A tryptophan, the bulkiest of the amino acids, sits in a helix beside a glutamate at one site on the YqaJ viral recombinase domain-containing protein of Araneus ventricosus. That protein is our target, and the binder is a helical miniprotein of 76 residues. Every structure and every effect on binding described here is computed rather than measured.

Target sequence: MSEAACDEALRKTKSQHKCKLWHELRYGCITASKAYESAQCQTMHGSLVDCILGVSSLKDTNAMKCGKKLEHEVRQLVEKKLGVVIQQCGFHTSPDRPIMGASPDGLSDEYVYEIKCPTSEKAMKNCIVSDGNVVTQHYAQIQMQMYFAKKQKGLFCVANRDFESSKKISMHLVNFDAIFCEELMEKCTKFWETAIFSVLEHYK

Starting binder: MSKKEKYVFFLKELYKMYRKVSKYKKNKKAADLAWRIIFLFRKVVKSLIEDEDNVDELEDKVEELAEEVEEFLEKQ

Here is the predicted structure of the unmutated complex.
């Protein structure tokens, strides 16, 4: 795909999961949300490979369903606090990384946005480490989102567990780390190539 | 050849093409070919797994891409 074709695909996929093209472009891709797990994976067979290849789907959980319900309200609050408009964006691709892509939760001139709405103490601890840093899995996700959206900054936004009543959120700035992101994408590429060979062996 | 055997054959050919063109990392044409090879590879994998009836269409696309890859490699 050329740069122009990537830009057109981005425009056509703004509705995300409601768009057939959005699903077709993601088929067989390592998306930003799966990047850390893919980079750490050493098995050639398993649920992660099946999910990437579109063989199986992840179940929605009650935590995930609640997160989707609240995301709009959190986005509006972030817009108010920052004085910006956060645009919905589609699937970002790049000619340089044909097996990868990203769909941030939102985009503004300066930032990509990733929004988490944890519903339990365990889910909350899986977002932010006790020293205030973003958990590495989510850090990797937002790094790839910044790469594909061509942004130098990202905001990792975590709604408090009682957000529906408290309206409290925390915002965590993440600066683009080109070295980390390059190493992550190289590991993802190696995993993807290994997984493809495994598929060929399975269907002999 | 069965439908599944044809899909596996297409995957093997696409993988060979990918390895050949990916050696030319700074070349714009090689990058375009690599992207198109991977995109077609994903379509063939989908058809194999979901048992879709796309053999003739995918064969035509694989053959067309193979010709472009061979032309590229001859100029290198």
């Amino acid at each position: 795909m050329s740069e122009a074709a990537c830009d057109e695909a981005l425009r056509k996929t703004k509705s995300q999961h409601k768009c057939k093209l959005w699903h077709e472009l993601r088929y067989g891709c390592i998306t930003a949300s799966k990047a850390y797990e893919s980079a750490q994976c050493q098995t050639m067979h398993g649920s992660l490979v099946d999910c990437i290849l579109g063989v199986s789907s992840l179940k929605d959980t009650n935590a995930m369903k609640c997160g989707k319900k609240l995301e709009h309200e959190v986005r509006q609050l972030v817009e108010k606090k920052l004085g910006v408009v956060i645009q919905q964006c589609g699937f970002h691709t790049s000619p340089d990384r044909p097996i990868m892509g990203a769909s941030p939760d939102g985009l503004s001139d300066e930032y990509v946005y990733e929004i988490k709405c944890p519903t339990s103490e365990k889910a909350m601890k899986n977002c932010i480490v006790s020293d205030g840093n973003v958990v590495t899995q989510h850090y990797a996700q937002i790094q790839m989102q910044m790469y594909f959206a061509k942004k130098q900054k990202g905001l990792f936004c975590v709604a408090n567990r009682d957000f529906e009543s408290s309206k409290k959120i925390s915002m965590h700035l993440v600066n683009f780390d080109a070295i980390f992101c390059e190493e992550l994408m190289e590991k993802c590429t190696k995993f993807w190539e290994t997984a493809i060979f495994s598929v060929l062996e399975h269907y002999k | 050849m069965s439908k599944k055997e044809k899909y596996v054959f297409f995957l093997k050919e696409l993988y060979k093409m990918y390895r050949k063109v990916s050696k030319y990392k700074k070349n714009k044409k090689a990058a375009d070919l690599a992207w198109r090879i991977i995109f077609l590879f994903r379509k063939v994998v989908k058809s194999l797994i979901e048992d879709e009836d796309n053999v003739d269409e995918l064969e035509d696309k694989v053959e067309e891409l193979a010709e472009e890859v061979e032309e590229f490699l001859e100029k290198q």

Each design is compared with its parent, the best design so far. The starting binder has no reliably predicted position on the target.

## Design 1: positions 41 and 42

The helix 2 mutations p.Phe41Tyr/p.Arg42Lys are predicted to be tolerated. Both are conservative, keeping an aromatic ring and a positive charge. Neither this design nor its parent docks convincingly, so there are no contacts to compare, and the parent stays.

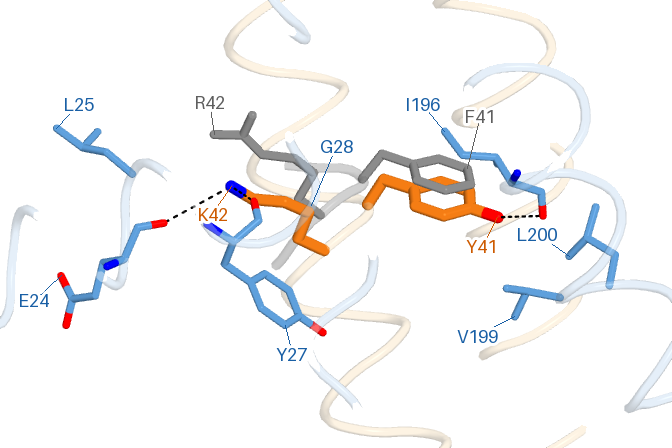
Mutations p.Phe41Tyr/p.Arg42Lys, with old side chains gray and new ones orange, near target Leu25, Tyr27 and Ile196 in blue. These views use one predicted model apiece and draw its polar contacts as dashes; the text goes by what most predictions agree on, which may be fewer bonds.

## Design 2: positions 48 and 49

Further along helix 2, p.Leu48Phe/p.Ile49Leu is also predicted to be tolerated. Both side chains change shape but remain hydrophobic. The binder's placement is still uncertain, and the pair is not kept.

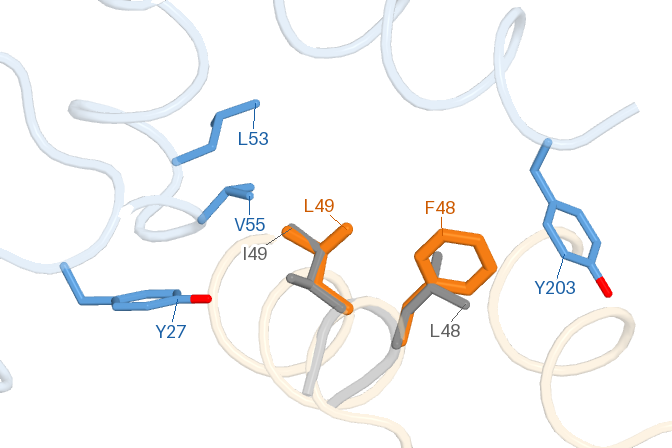
Mutations p.Leu48Phe/p.Ile49Leu with target Tyr27, Leu53, Val55 and Tyr203.

## Design 3: position 46

For p.Lys46Phe, the prediction is neutral. Trading a charge on helix 2 for an aromatic ring leaves the docking unresolved, and the starting binder remains the parent.

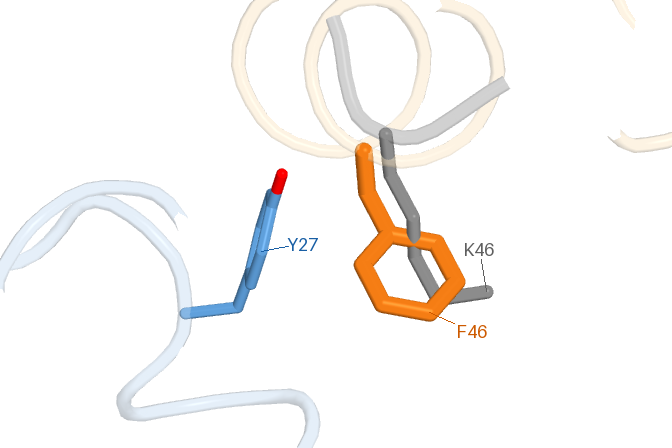
Mutation p.Lys46Phe beside target Tyr27.

## Design 4: positions 18 and 35

The pair p.Tyr18Lys/p.Trp35Phe is predicted to be damaging and is dropped. Helix 1 exchanges a ring for a charge, while helix 2 receives a smaller ring. With no trustworthy complex before or after, contacts cannot explain the loss.

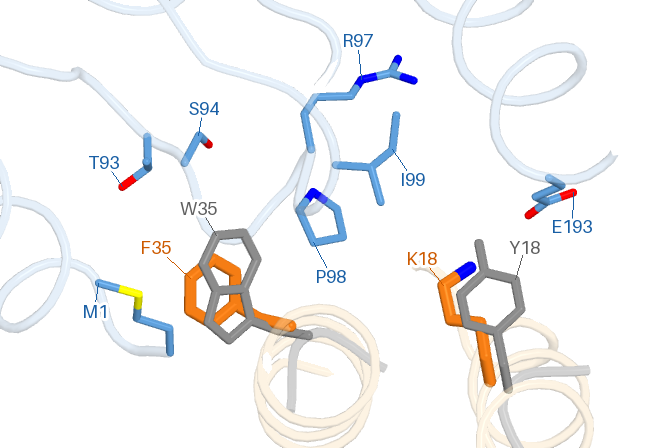
Mutations p.Tyr18Lys/p.Trp35Phe near target Met1, Pro98, Ile99 and Glu193.

## Design 5: position 15

On helix 1, p.Tyr15Phe is predicted to be advantageous. The binder now takes up a well-defined position, with its Phe15 against target Trp192, Glu193, Ile196 and Phe197. Only a hydroxyl has been removed, which suggests that this largely hydrophobic patch disfavors burying a polar group. This design becomes the parent.

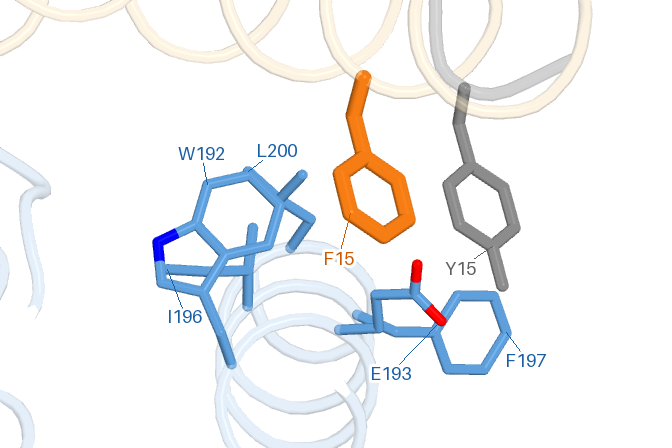
Mutation p.Tyr15Phe among target Trp192, Glu193, Ile196, Phe197 and Leu200.

## Design 6: position 38

The mutation p.Ile38Tyr is predicted to be damaging. In the parent, Ile38 on helix 2 nestles against target Pro98, Ile99 and Trp192; with tyrosine, the binder no longer docks reliably. The space probably cannot take a longer, polar-tipped side chain. Isoleucine stays.

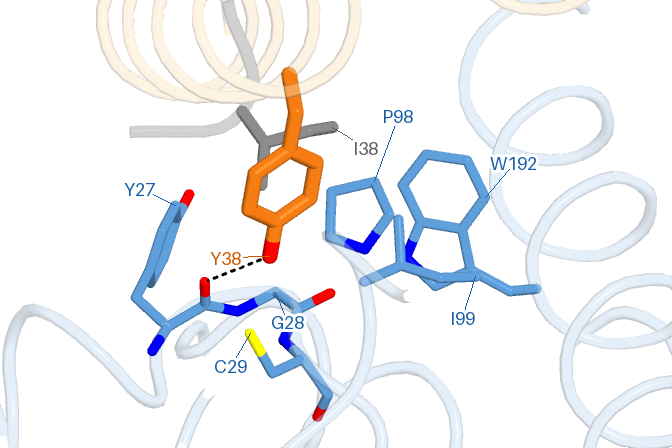
Mutation p.Ile38Tyr with target Pro98, Ile99 and Trp192.

## Design 7: positions 6, 19, 22 and 45

Together, p.Lys6Arg/p.Arg19Leu/p.Ser22Lys/p.Val45Leu are predicted to be advantageous. On helix 1, Lys22 forms a salt bridge with target Glu193, where serine had no lasting contact. Binder position 19 still only grazes that glutamate, and position 6 remains without a steady partner. On helix 2, Leu45 keeps valine's contact with target Leu53, while binder Ile49 gains target Tyr27. The salt bridge is a plausible cause, although no mutation is isolated. All four carry forward.

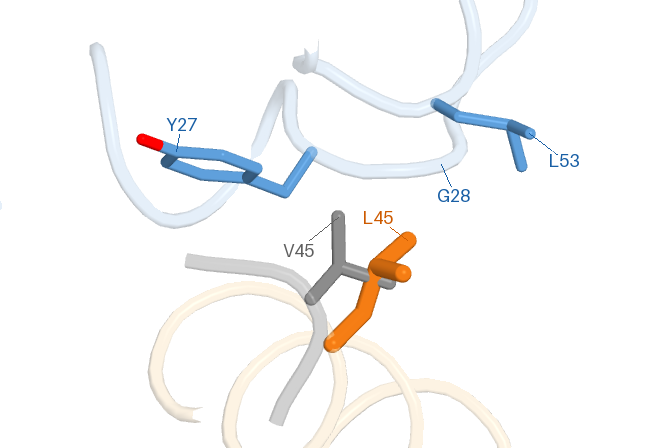
Mutation p.Val45Leu near target Tyr27, Gly28 and Leu53.

## Design 8: positions 31 and 41

A damaging effect is predicted for p.Ala31Lys/p.Phe41Thr, both on helix 2. Lysine adds a salt bridge to target Asp96, but threonine only brushes target Trp192 and Ile196, whereas phenylalanine rested on the latter. Other contacts shift, and binder Phe15 loses target Trp192. Lost hydrophobic bulk may outweigh the new charge pair. The parent stands.

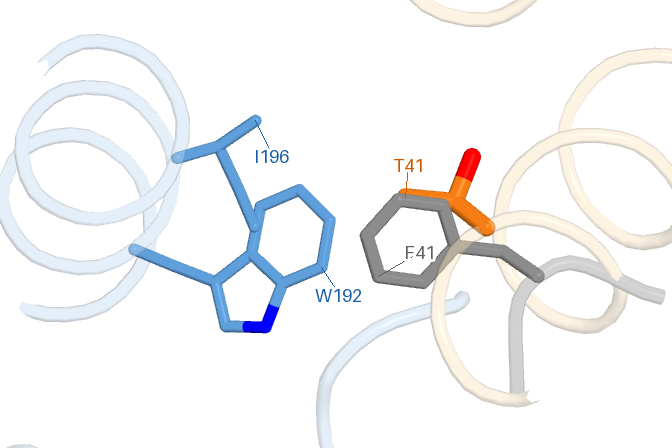
Mutation p.Phe41Thr beside target Trp192 and Ile196.

## Design 9: positions 39 and 46

The combination p.Phe39His/p.Lys46Glu is predicted to be damaging and is discarded. Histidine gives up phenylalanine's contact with target Leu25. Binder Lys46 lay against target Glu24 and Tyr27; glutamate keeps the tyrosine contact but brings two negative charges close together. Repulsion, lost packing or both could be responsible.

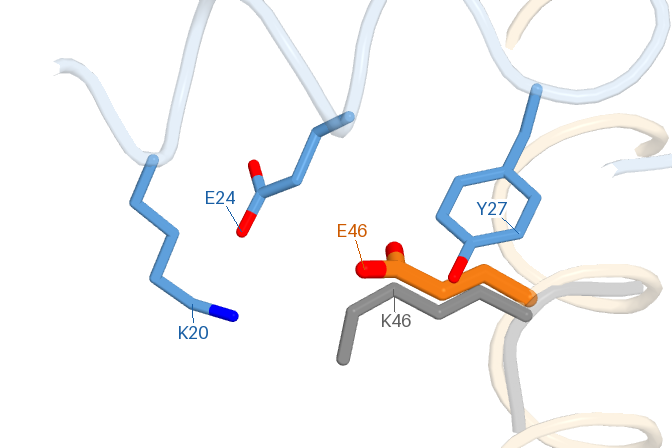
Mutation p.Lys46Glu with target Lys20, Glu24 and Tyr27.

## Design 10: positions 15, 22, 35 and 42

The set p.Phe15Tyr/p.Lys22Tyr/p.Trp35Gln/p.Arg42Leu is predicted to be severely damaging. Binder Tyr15 retains only target Phe197 and Leu200, and Tyr22 loses the salt bridge. On helix 2, Gln35 covers less of the target's loop around Pro95 than tryptophan did. Leucine cannot replace the hydrogen bonds from binder Arg42 to the backbone of target Leu25, Tyr27 and Pro98. Several losses probably add up, and nothing is kept.

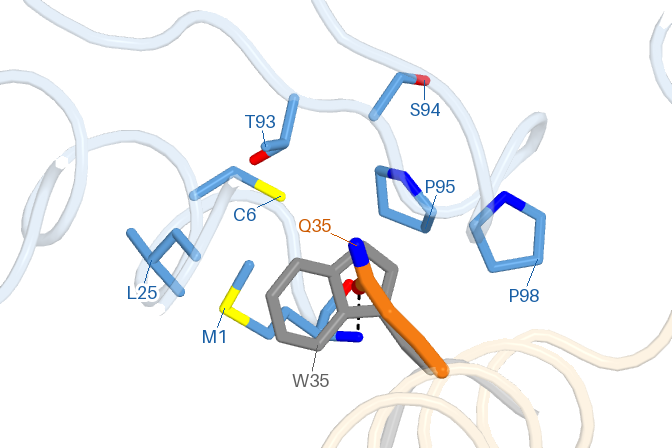
Mutation p.Trp35Gln near target Met1, Ser94, Pro95 and Pro98.

## Design 11: positions 42 and 48

With p.Arg42Trp/p.Leu48Arg, the predicted effect is strongly damaging, so the parent stays. Binder Arg48 engages target Tyr203 more than leucine did, and Trp42 touches target Tyr27, Gly28, Leu53, Trp192 and Ile196. Yet the backbone hydrogen bonds vanish, and binder Phe15, Leu45 and Ile49 each lose a partner. A bulky ring may collect contacts of its own while displacing its neighbors.

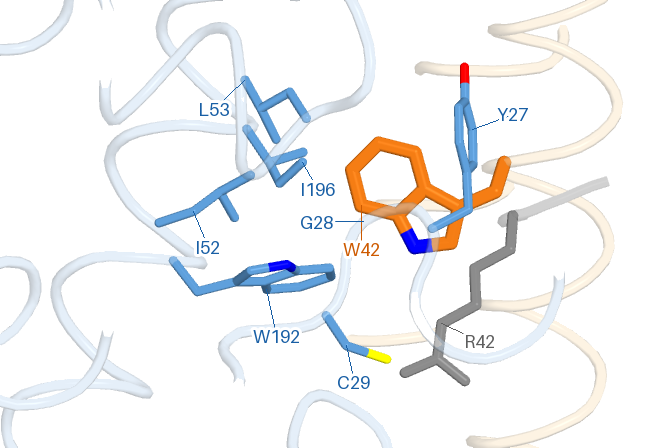
Mutation p.Arg42Trp among target Tyr27, Gly28, Leu53, Trp192 and Ile196.

## Design 12: positions 18 and 41

The mutations p.Tyr18Phe/p.Phe41Leu are predicted to be damaging. Tyr18 on helix 1 lies against target Trp192 and Glu193, whereas phenylalanine merely skims target Pro98 and Glu193. Binder position 41 shifts from target Ile196 to Trp192, which binder Phe15 loses. This hydroxyl may be useful beside a glutamate, but the smaller leucine could equally be at fault. Neither is adopted.

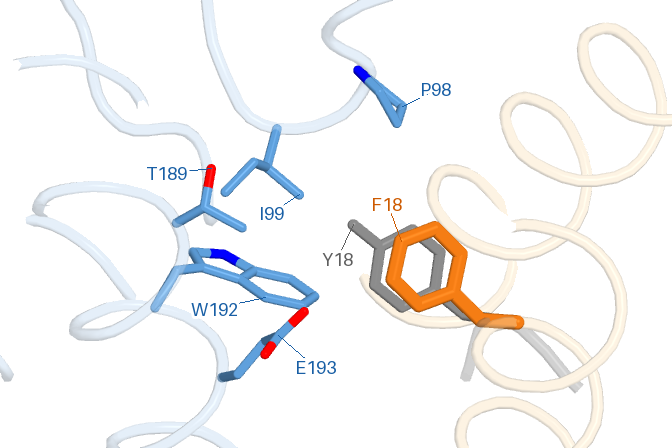
Mutation p.Tyr18Phe with target Pro98, Trp192 and Glu193.

## Design 13: positions 15, 32, 42 and 49

Combining p.Phe15Gln/p.Asp32Ser/p.Arg42Phe/p.Ile49Phe is predicted to be highly damaging. The binder's polar Gln15 loses target Trp192, Glu193 and Ile196, and its Ser32 lacks aspartate's hydrogen bond to the backbone of target Met1. Binder Phe42 trades hydrogen bonds for packing, much as tryptophan did, while Phe49 keeps only target Val55. The blame cannot be apportioned, and the parent is retained.

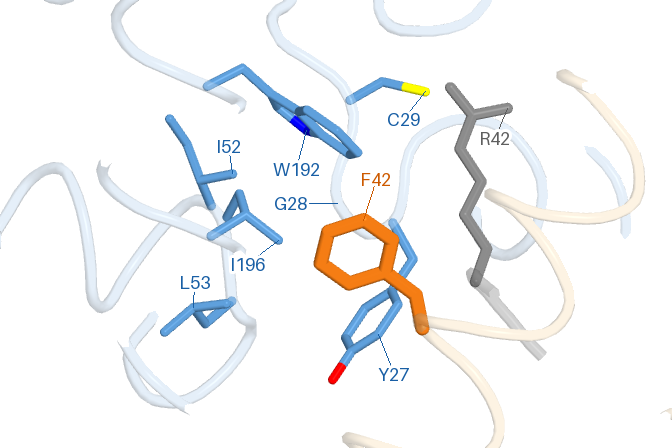
Mutation p.Arg42Phe near target Tyr27, Gly28, Leu53, Trp192 and Ile196.

## Design 14: positions 15, 18, 42 and 45

For p.Phe15Leu/p.Tyr18Phe/p.Arg42Gln/p.Leu45Ala, the prediction is severely damaging, and the set is rejected. In the parent, these residues reach the target's Trp192 helix, its backbone around Tyr27, and its Leu53. All become smaller, and no dependable placement remains, perhaps because both binder helices lose support at once.

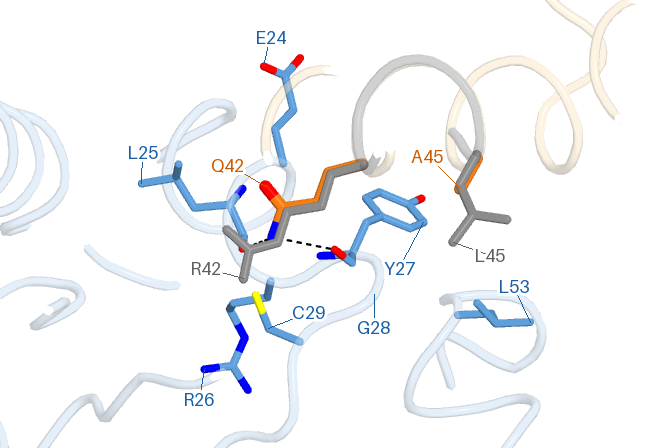
Mutations p.Arg42Gln/p.Leu45Ala with target Leu25, Tyr27 and Leu53.

## Design 15: positions 35 and 49

The helix 2 pair p.Trp35Phe/p.Ile49Lys is predicted to be advantageous and enters the parent. Binder Phe35 forfeits a hydrogen bond to the backbone of target Ser94 but fits against target Ser2, Cys6, Ser94, Pro95 and Pro98. Binder Lys49 keeps only target Val55. New hydrogen bonds link binder Lys12, Tyr18 and Asp32 to target Tyr203, Glu193 and Ser2, respectively, suggesting better seating overall. The same phenylalanine appeared in the unfavorable design 4, with a different parent and companion mutation.

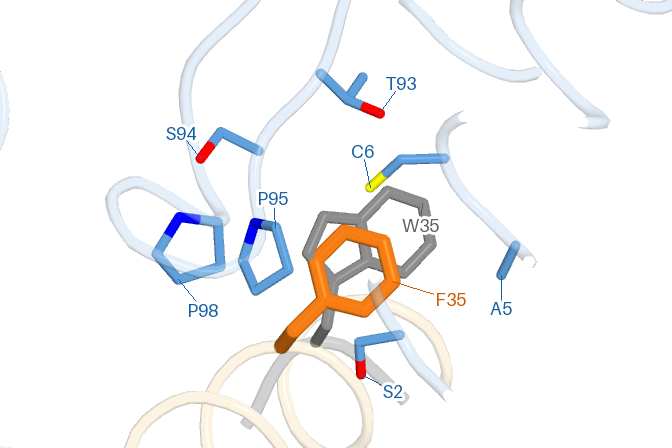
Mutation p.Trp35Phe among target Ser2, Cys6, Ser94, Pro95 and Pro98.

## Design 16: positions 28 and 37

Introducing p.Lys28Pro/p.Ile37Ser is predicted to be damaging. Neither position holds a steady target contact before or after, yet binder Asp32 loses its hydrogen bonds to target Ser2, and binder Lys22 its packing against target Glu193. Proline and serine generally favor helices less than the residues they replace, so the effect may be indirect, through helix 2. Both are dropped.

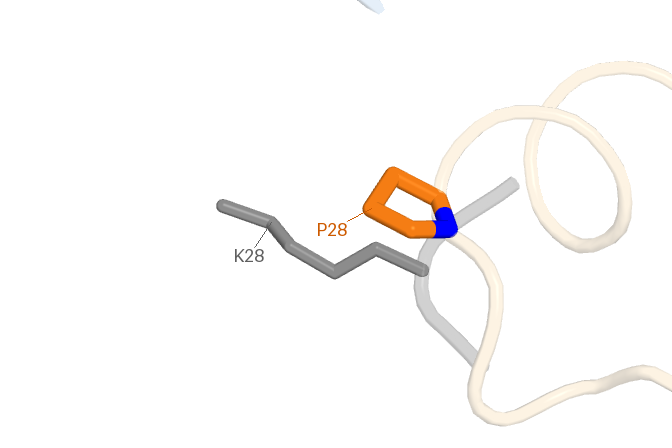
Mutation p.Lys28Pro, with no target residue near enough to draw.

## Design 17: positions 25, 34, 35 and 36

The mutations p.Lys25His/p.Ala34Tyr/p.Phe35Met/p.Arg36Thr are predicted to be very damaging. Among these loop and helix 2 residues, only Phe35 had substantial target contact, and the new binder cannot be placed with confidence. Losing that ring may hurt, as may forcing tyrosine into alanine's space beside target Pro98. The parent is unchanged.

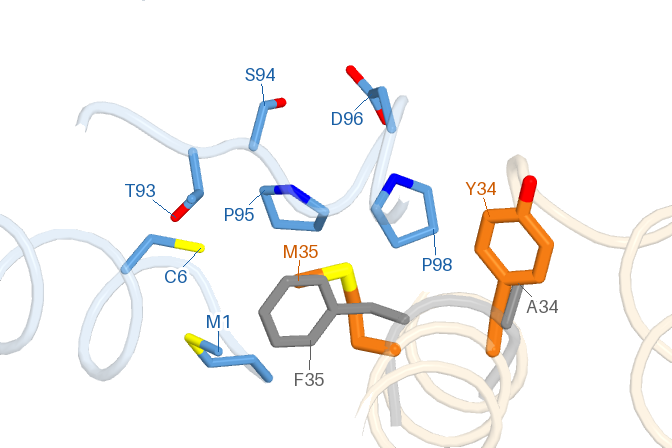
Mutations p.Ala34Tyr/p.Phe35Met near target Ser94, Pro95, Asp96 and Pro98.

## Design 18: positions 31 and 39

An advantageous effect is predicted for p.Ala31Lys/p.Phe39Met, and both are kept. Binder Lys31 forms a salt bridge with target Asp96, which alanine hardly reached. Binder Met39 touches target Leu25 more lightly than phenylalanine, while binder Arg42 gains packing against target Leu25 and Cys29 and loses Gly28. Either mutation could contribute. The result also suggests that threonine, rather than lysine, was the liability in design 8.

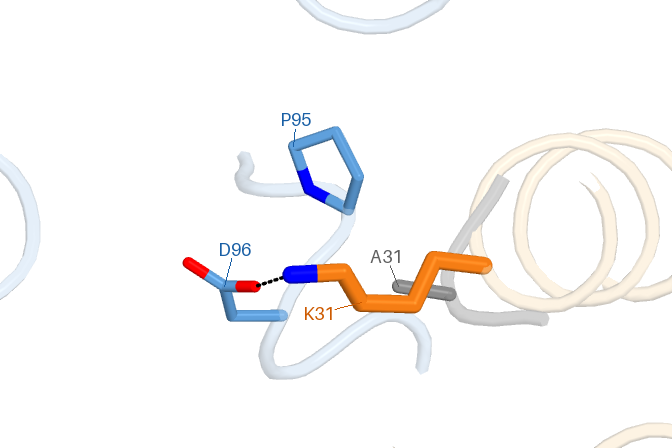
Mutation p.Ala31Lys beside target Pro95 and Asp96.

## What the target favors

Design 18 is the best overall, with a confidently modelled interface and far better predicted binding than the starting binder.

Final binder: MSKKERYVFFLKELFKMYLKVKKYKKNKKAKDLAFRIIMLFRKVLKSLKEDEDNVDELEDKVEELAEEVEEFLEKQ

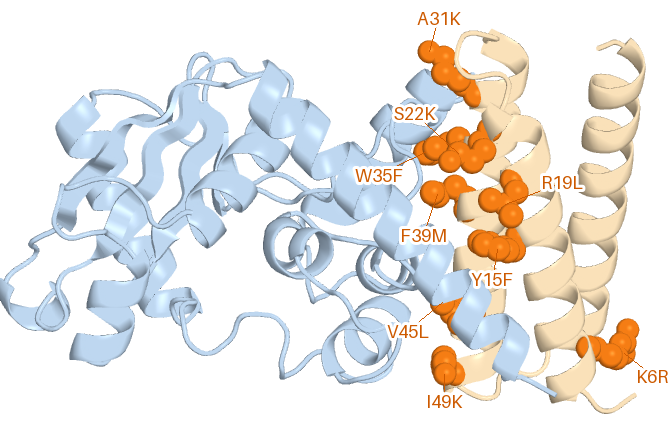
The final complex, with the target pale blue, the binder pale orange and side chains that differ from the start as orange spheres.

The predictions favor a hydrophobic center around target Trp192 and Ile196: phenylalanine at binder position 15, compact isoleucine at 38 and, less certainly, phenylalanine at 41 and tyrosine at 18. Only the first two preferences rest on single mutations. Alongside, binder Phe35 covers the target's loop around Pro95, and binder Leu45 meets target Tyr27 and Leu53.

They also favor arginine at binder position 42, hydrogen bonding to the target backbone. Once the binder docks, every design replacing it fares far worse, although always with other mutations present. Around this center, the favored design places binder lysines 22, 31 and 46 by target Glu193, Asp96 and Glu24, respectively.

The predictions argue against tyrosine at binder positions 15 and 38. More tentatively, they discourage smaller residues at 41, hydrophobic replacements at 42, negative charge at 46, bulk at 34 and helix-weakening residues in helix 2, even away from the interface.